# Mutating a nanobody against a bacterial HIT protein

The starting design is a nanobody (VHH) modelled against a helix and the C-terminal tail of a bacterial histidine triad (HIT) protein. Every structure and binding effect here is computed from modelled interfaces, not measured.

Target: MSSVPSTAFRLHPQLHEDTIHLGDFPLCQLLLLKNATLPWYILVPMLPGLREIHDLSRAHQHQLVDESSQLAMLMQQLHSPSKLNIAALGNMVPQLHLHHIARYESDPAWPGPVWGNLPAAAYDEAALEQLVERLHAHMPAFFTFARPWER

Starting nanobody: QVQLVESGGGLVQPGGSLRLSCAASGFTVSKYNMAWFRQAPGKEREGVSWLYKVGGRTTYVDSVKDRFTISRHNANNTVYLQMNMLKPEDTAIYYCAAKKRLIPLSPKSGKIYWGQGTQVTVSS

The two are predicted to dock like this:
Amino acid sequence: MSSVPSTAFRLHPQLHEDTIHLGDFPLCQLLLLKNATLPWYILVPMLPGLREIHDLSRAHQHQLVDESSQLAMLMQQLHSPSKLNIAALGNMVPQLHLHHIARYESDPAWPGPVWGNLPAAAYDEAALEQLVERLHAHMPAFFTFARPWER
Amino acid sequence: QVQLVESGGGLVQPGGSLRLSCAASGFTVSKYNMAWFRQAPGKEREGVSWLYKVGGRTTYVDSVKDRFTISRHNANNTVYLQMNMLKPEDTAIYYCAAKKRLIPLSPKSGKIYWGQGTQVTVSS
Repeated sequence: MSSVPSTAFRLHPQLHEDTIHLGDFPLCQLLLLKNATLPWYILVPMLPGLREIHDLSRAHQHQLVDESSQLAMLMQQLHSPSKLNIAALGNMVPQLHLHHIARYESDPAWPGPVWGNLPAAAYDEAALEQLVERLHAHMPAFFTFARPWER
Repeated sequence: QVQLVESGGGLVQPGGSLRLSCAASGFTVSKYNMAWFRQAPGKEREGVSWLYKVGGRTTYVDSVKDRFTISRHNANNTVYLQMNMLKPEDTAIYYCAAKKRLIPLSPKSGKIYWGQGTQVTVSS
């Protein structure tokens, strides 16, 4: 069996540490940032070696935007934000990842960006379960929920 | 005390059908994520089908898609696996599994409950 760890997709260790894997769209993993202060999702295209959007083929760039738009519509439905903030900030984590953040005029960082301005808050398991249940109720059939089943 | 008891395994000819049952006690099956796994001789245990507690959404590994159906019957607290068009490569011990939280934050909430398994043999 050939070894291909440098050519296979692998989530950056810091993203793995900071997030909860919710499931997969056809192109992107859907992650939830471990800060319950705001609904904060991250899409990561499941292709190796990506640092910037232009590293994707044109077809994959369009697919990324389609999946981002599907997530955005879901966030409107689930969280009723005043605004979404969508950004790729890769200075600390250079692997391509696209933040999707529900913002409210009443949130602690408004009107500024959340980076450096948002207090930490852990998810509790009941809150996380409720979020996952709402996702299950609203996700399209092509979304594959995470299967963290171990023996 | 959570307990899962599989039944319905047996010997069947290729192309035949079997229905596996997983009777649950100590919890309500509709409040858990349920799954079937199988382990063939000399192989690692692999997932076969999953039934999520919310919405009843089901997924399957590609090798059994369109042949196997997982279902839940709340009145008798039982999960089923209907297996159609059985092939010799489906021969395995089949295990029912339950997990309360799909995405747990602690080892206790991530515990997977396993049944003892039921043998399915597909042979002429």

Numbering is sequential along each chain, not an antibody scheme. Binder N33, A35, F37, W50, A97, K99 and I112 surround the target's W149. CDR2 meets target H136 and F145, while binder K53 and R101 form salt bridges with the helix's glutamates. Each mutant is built on and compared with the best so far, the working design.

## 1. Y52L/V54I

Binder Y52 rests against target H136 and F145, and binder V54 against target E133 and H136. So here's the deal with this mutant: it is predicted to bind about the same, and the working design stays.

The leucine meets target P148 instead, and the isoleucine keeps only target E133. New contacts between binder F37 and the tail may offset the losses.

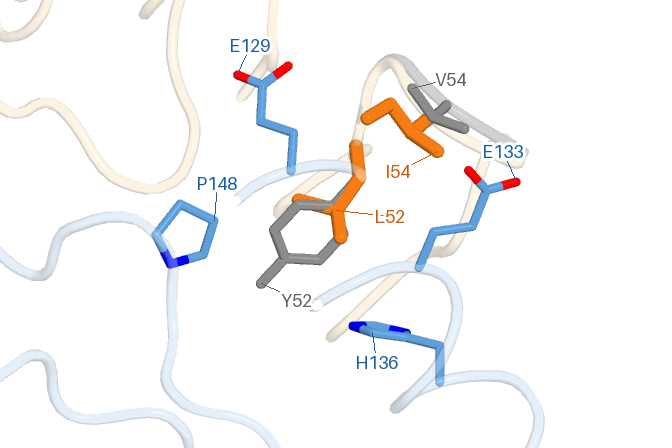
Y52L/V54I, with old side chains in gray, new ones in orange, and target E129, E133, H136 and P148 in blue. The close-ups each come from a single predicted structure, whose polar contacts are dashed; the text goes by what most predictions agree on, which may be fewer bonds.

## 2. R57S/S106G

Binder R57 hydrogen-bonds to the target backbone at P140 and F143 and leans on F145. Binder S106's backbone bonds to target E125. Should R57S/S106G be adopted, the target is expected to be held more weakly.

No reliable pose emerges. Serine probably lacks arginine's reach, and glycine may loosen CDR3.

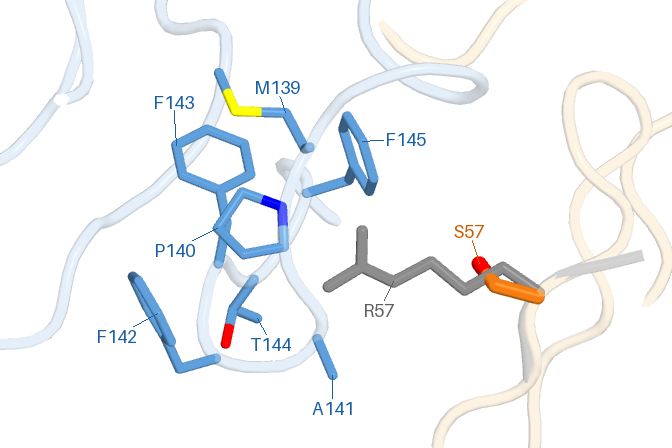
R57S beside target M139 through F145.

## 3. K53Q/A98V

Binder K53 forms a salt bridge with target E129, while binder A98 only grazes target W149. Predicted binding with K53Q/A98V worsens.

The new contacts are uncertain. Losing a positive charge beside an acidic helix is a plausible cost, though the valine could also contribute.

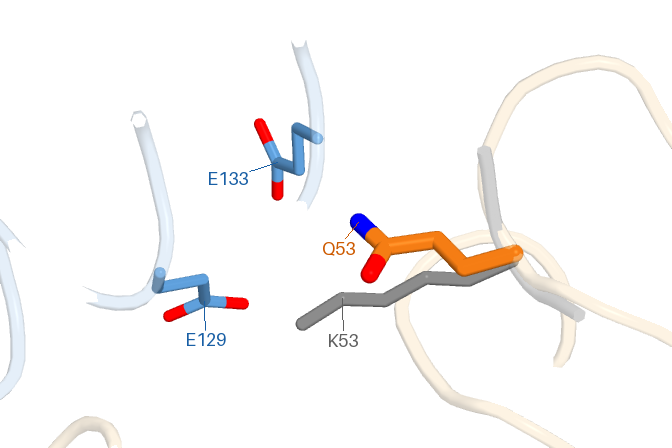
K53Q with target E129 and E133.

## 4. K53F/V54I

Binder K53 pairs with target E129, and its neighbor V54 touches target E133 and H136. Here's the deal with K53F/V54I: it is predicted to bind worse.

The binder cannot be placed with confidence. Since V54I is tolerated alongside Y52L, the missing lysine is the likelier cause.

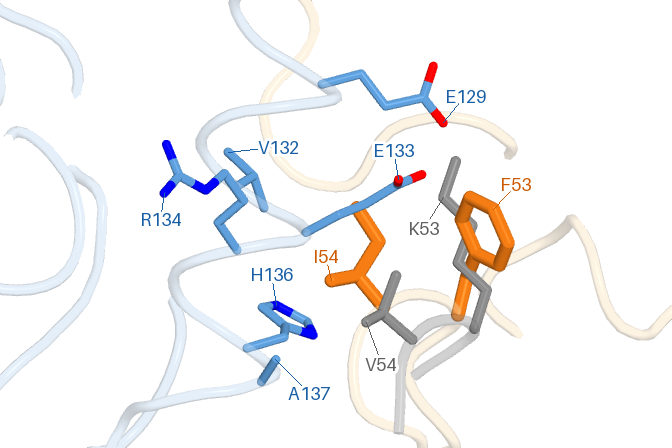
K53F/V54I near target E129, E133 and H136.

## 5. T59A/A97L

Binder T59 hydrogen-bonds to target R147, and binder A97 sits against target W149. Should T59A/A97L be adopted, expect a weaker hold on the target.

There is no dependable structure to inspect. Alanine lacks threonine's hydroxyl, and leucine may crowd the space the target's tryptophan needs.

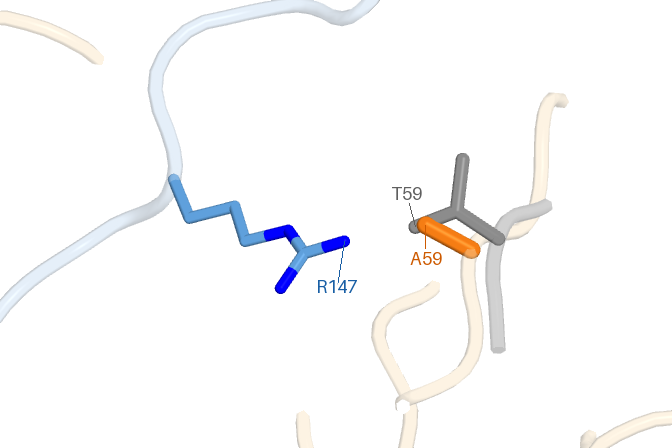
T59A with target R147.

## 6. A98L/S109G

Binder A98 lies at the fringe of target W149, and binder S109 hydrogen-bonds to target E125. Computed binding with A98L/S109G worsens.

The pose is unresolved. Either extra bulk at the base of CDR3 or the lost hydroxyl could be responsible.

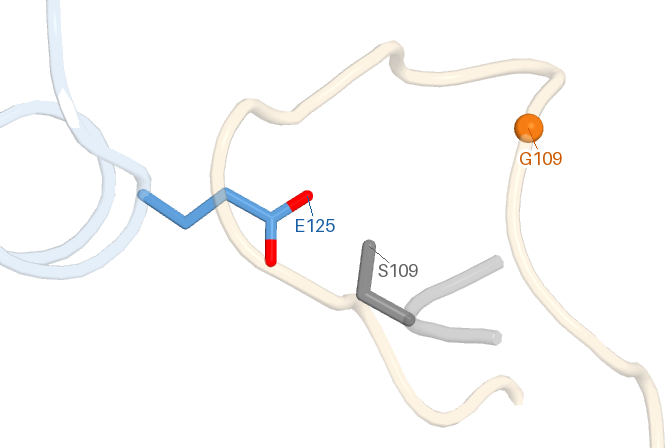
S109G with target E125.

## 7. W50I/L105Y

Binder W50 lies against target R147 and W149. Binder L105 contacts target Y123, E125 and L128, with a backbone hydrogen bond to that glutamate. The deal with this mutant is that its predicted binding is worse.

No convincing arrangement is found. Isoleucine lacks tryptophan's broad face, and tyrosine may fit the leucine's site poorly.

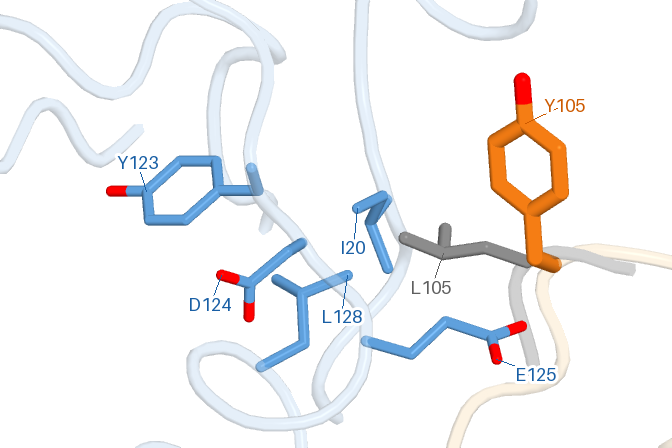
L105Y among target I20, Y123, E125 and L128.

## 8. Y52R/L105A

Binder Y52 covers target H136 and F145, while binder L105 nestles by target Y123, E125 and L128. Should Y52R/L105A be adopted, the target is predicted to be held more weakly.

The geometry is unclear, but both mutations plausibly sacrifice hydrophobic packing, one by adding charge and the other by shrinking.

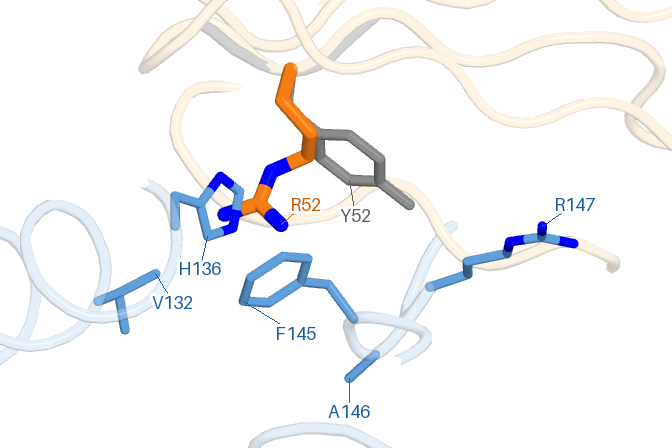
Y52R near target V132, H136, F145 and R147.

## 9. W50Q/A98L

Binder W50 flanks target R147 and W149, the latter scarcely touched by binder A98. Modelled binding with W50Q/A98L worsens.

No trustworthy pose results. Glutamine is probably a poor substitute for an aromatic wall, but A98L also appears in another weaker mutant, so the effects cannot be separated.

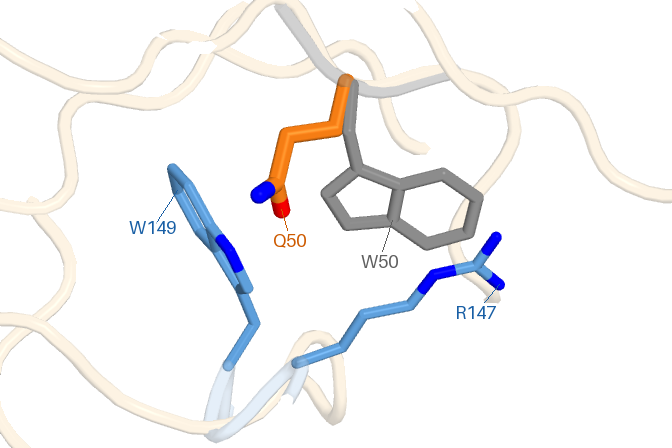
W50Q with target R147 and W149.

## 10. L105Y/I112W

Binder L105 touches target Y123, E125 and L128, and binder I112 touches target W149 and E150. So here's the deal with L105Y/I112W: it is computed to bind worse.

Its placement is doubtful. Both mutations swap an aliphatic side chain for a larger aromatic one, which may overfill either site.

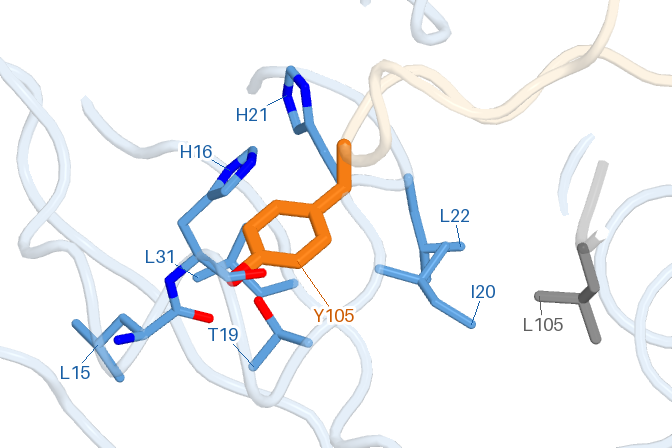
L105Y with target L15, H16, I20 and L22.

## 11. R101Y/I112V

Binder R101 forms salt bridges with target E125 and E129, while binder I112 rests on target W149 and E150. Should R101Y/I112V be adopted, the target is predicted to be held far more tightly. This becomes the working design.

The pose shifts. The tyrosine lies on target E125 and A126, and the valine keeps target W149. Binder N33 gains a hydrogen bond to target E129 and binder F37 reaches target E150 and R151, although binder W50 and T59 let go of target R147. The reseated tail may outweigh the lost salt bridges, but neither mutation can be credited alone.

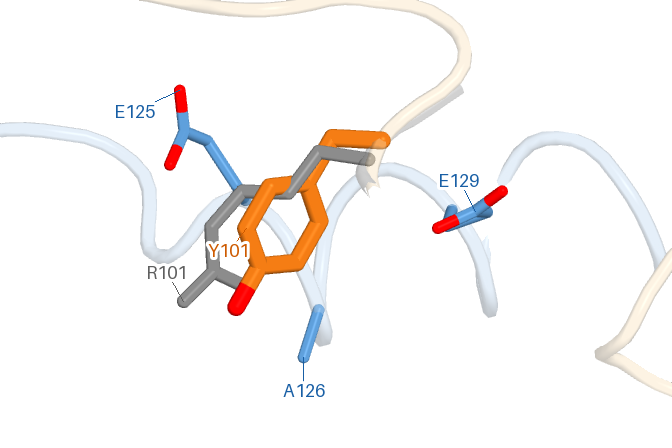
R101Y with target E125, A126 and E129.

## 12. Y101G/P104R

Binder Y101 now contacts target E125 and A126, and binder P104 just brushes that glutamate. Predicted binding with Y101G/P104R improves, so both mutations join I112V in the working design.

Neither new residue makes much contact: both skim target P148, and the glycine also skims target E129. The pose shifts again, bringing binder N33, W50 and Y52 onto target P148, R147 and H136 respectively, while N33 loses its hydrogen bond. The benefit is probably indirect, since adding glycine and removing proline may let CDR3 settle differently.

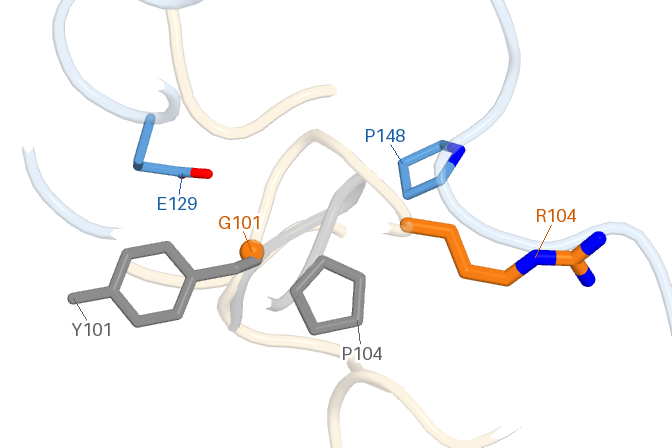
Y101G/P104R with target E129 and P148.

## 13. N33Y/A98I

Binder N33 sits on target P148, and binder A98 hardly reaches target W149. Here's the deal with N33Y/A98I: it is predicted to bind far worse.

The tyrosine touches target H136 as well as P148, and the isoleucine stays marginal. However, binder R57 loses its packing on target H136, binder L102 its packing on target E129, and binder Y60 its backbone bond to target R147. The added bulk may be displacing useful neighbors.

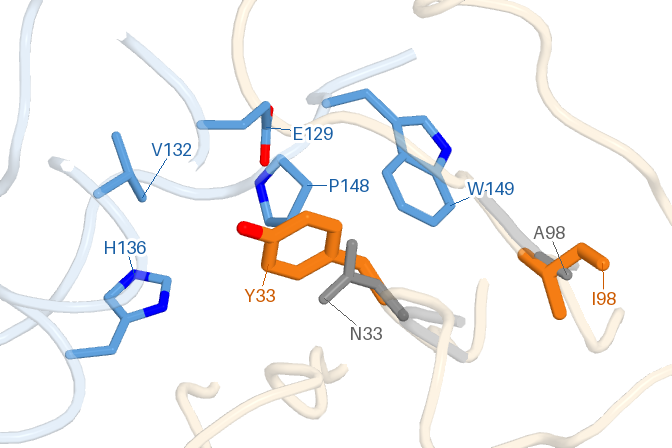
N33Y/A98I near target H136, P148 and W149.

## 14. R57G/L102Q

Binder R57 now bonds to the target backbone at H136 and M139 and lies against H136 and F145. Binder L102 spans target E129, V132, E133 and H136, its backbone bonding to E129. Should R57G/L102Q be adopted, the expected hold on the target is far weaker.

No clear binding mode appears. Glycine removes the arginine's hydrogen-bonding side chain, and glutamine probably suits the leucine's packing site poorly.

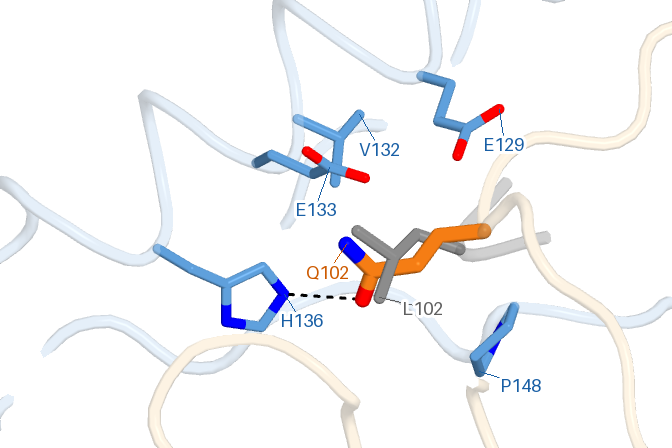
L102Q among target E129, V132, E133 and H136.

## 15. L102H/L105Q

Both binder leucines lie along the target helix, L102 between E129 and H136, and L105 against E125 and L128. Computed binding with L102H/L105Q worsens sharply.

The contacts cannot be assigned reliably. Although acidic, this helix face offers nonpolar surface, which the more polar replacements likely cover less well.

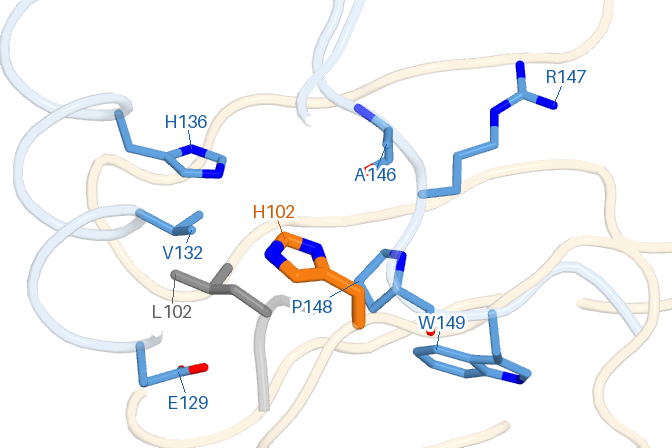
L102H near target E129, V132, H136 and P148.

## 16. M34L/R57L

Binder M34 has little contact with target W149, whereas binder R57 grips the target backbone at H136 and M139. The deal with M34L/R57L is that it is predicted to bind far worse.

The model settles on no firm pose. Leucine cannot replace arginine's side-chain hydrogen bonds, which seems the likelier cost, though M34L might disturb the nanobody's core.

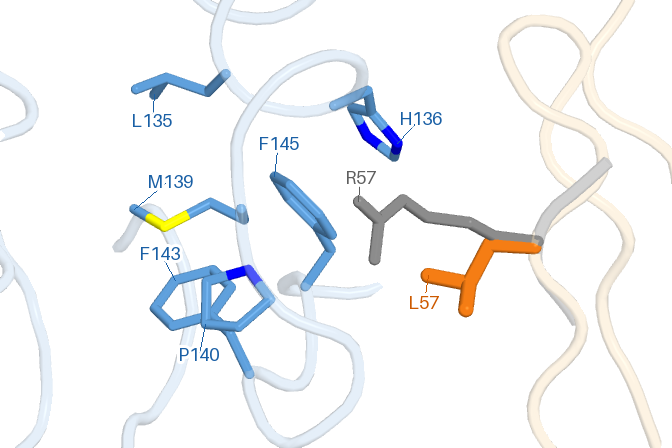
R57L near target H136, M139, P140 and F145.

## What this target wants

The best design is mutant 12, which carries R101G/P104R/I112V relative to the start. It is predicted to bind far better than the start, with moderate confidence in the modelled interface.

Final nanobody: QVQLVESGGGLVQPGGSLRLSCAASGFTVSKYNMAWFRQAPGKEREGVSWLYKVGGRTTYVDSVKDRFTISRHNANNTVYLQMNMLKPEDTAIYYCAAKKGLIRLSPKSGKVYWGQGTQVTVSS

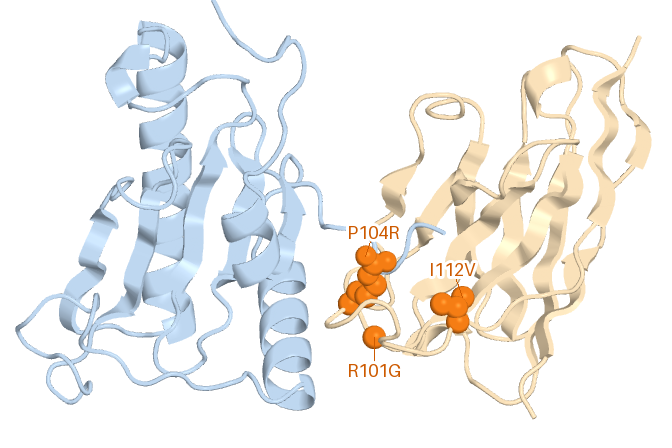
The whole final complex, with the target pale blue, the binder pale orange and the changes R101G/P104R/I112V as orange spheres.

The predictions favor a pocket for target W149 made of aromatic binder residues F37, W50 and W114, compact A35, A97 and V112, and the long side chain of K99. Binder E44 adds a salt bridge to target R151 at the tail's end.

Along the helix, they favor aliphatic side chains at binder 102, 103 and 105, and a positive K53 facing target E129 and E133. Binder Y52 and R57 cover target H136 and F145 and hydrogen-bond to the target backbone. Binder 101 can do without its salt bridges, and glycine there works alongside R104.

Because the mutations come in pairs, individual warnings remain inferences. Still, the predictions argue against removing binder W50, K53 or R57, enlarging A98, adding bulk around the tail at binder 33, 97 or 112, and putting polar residues in place of binder L102 or L105.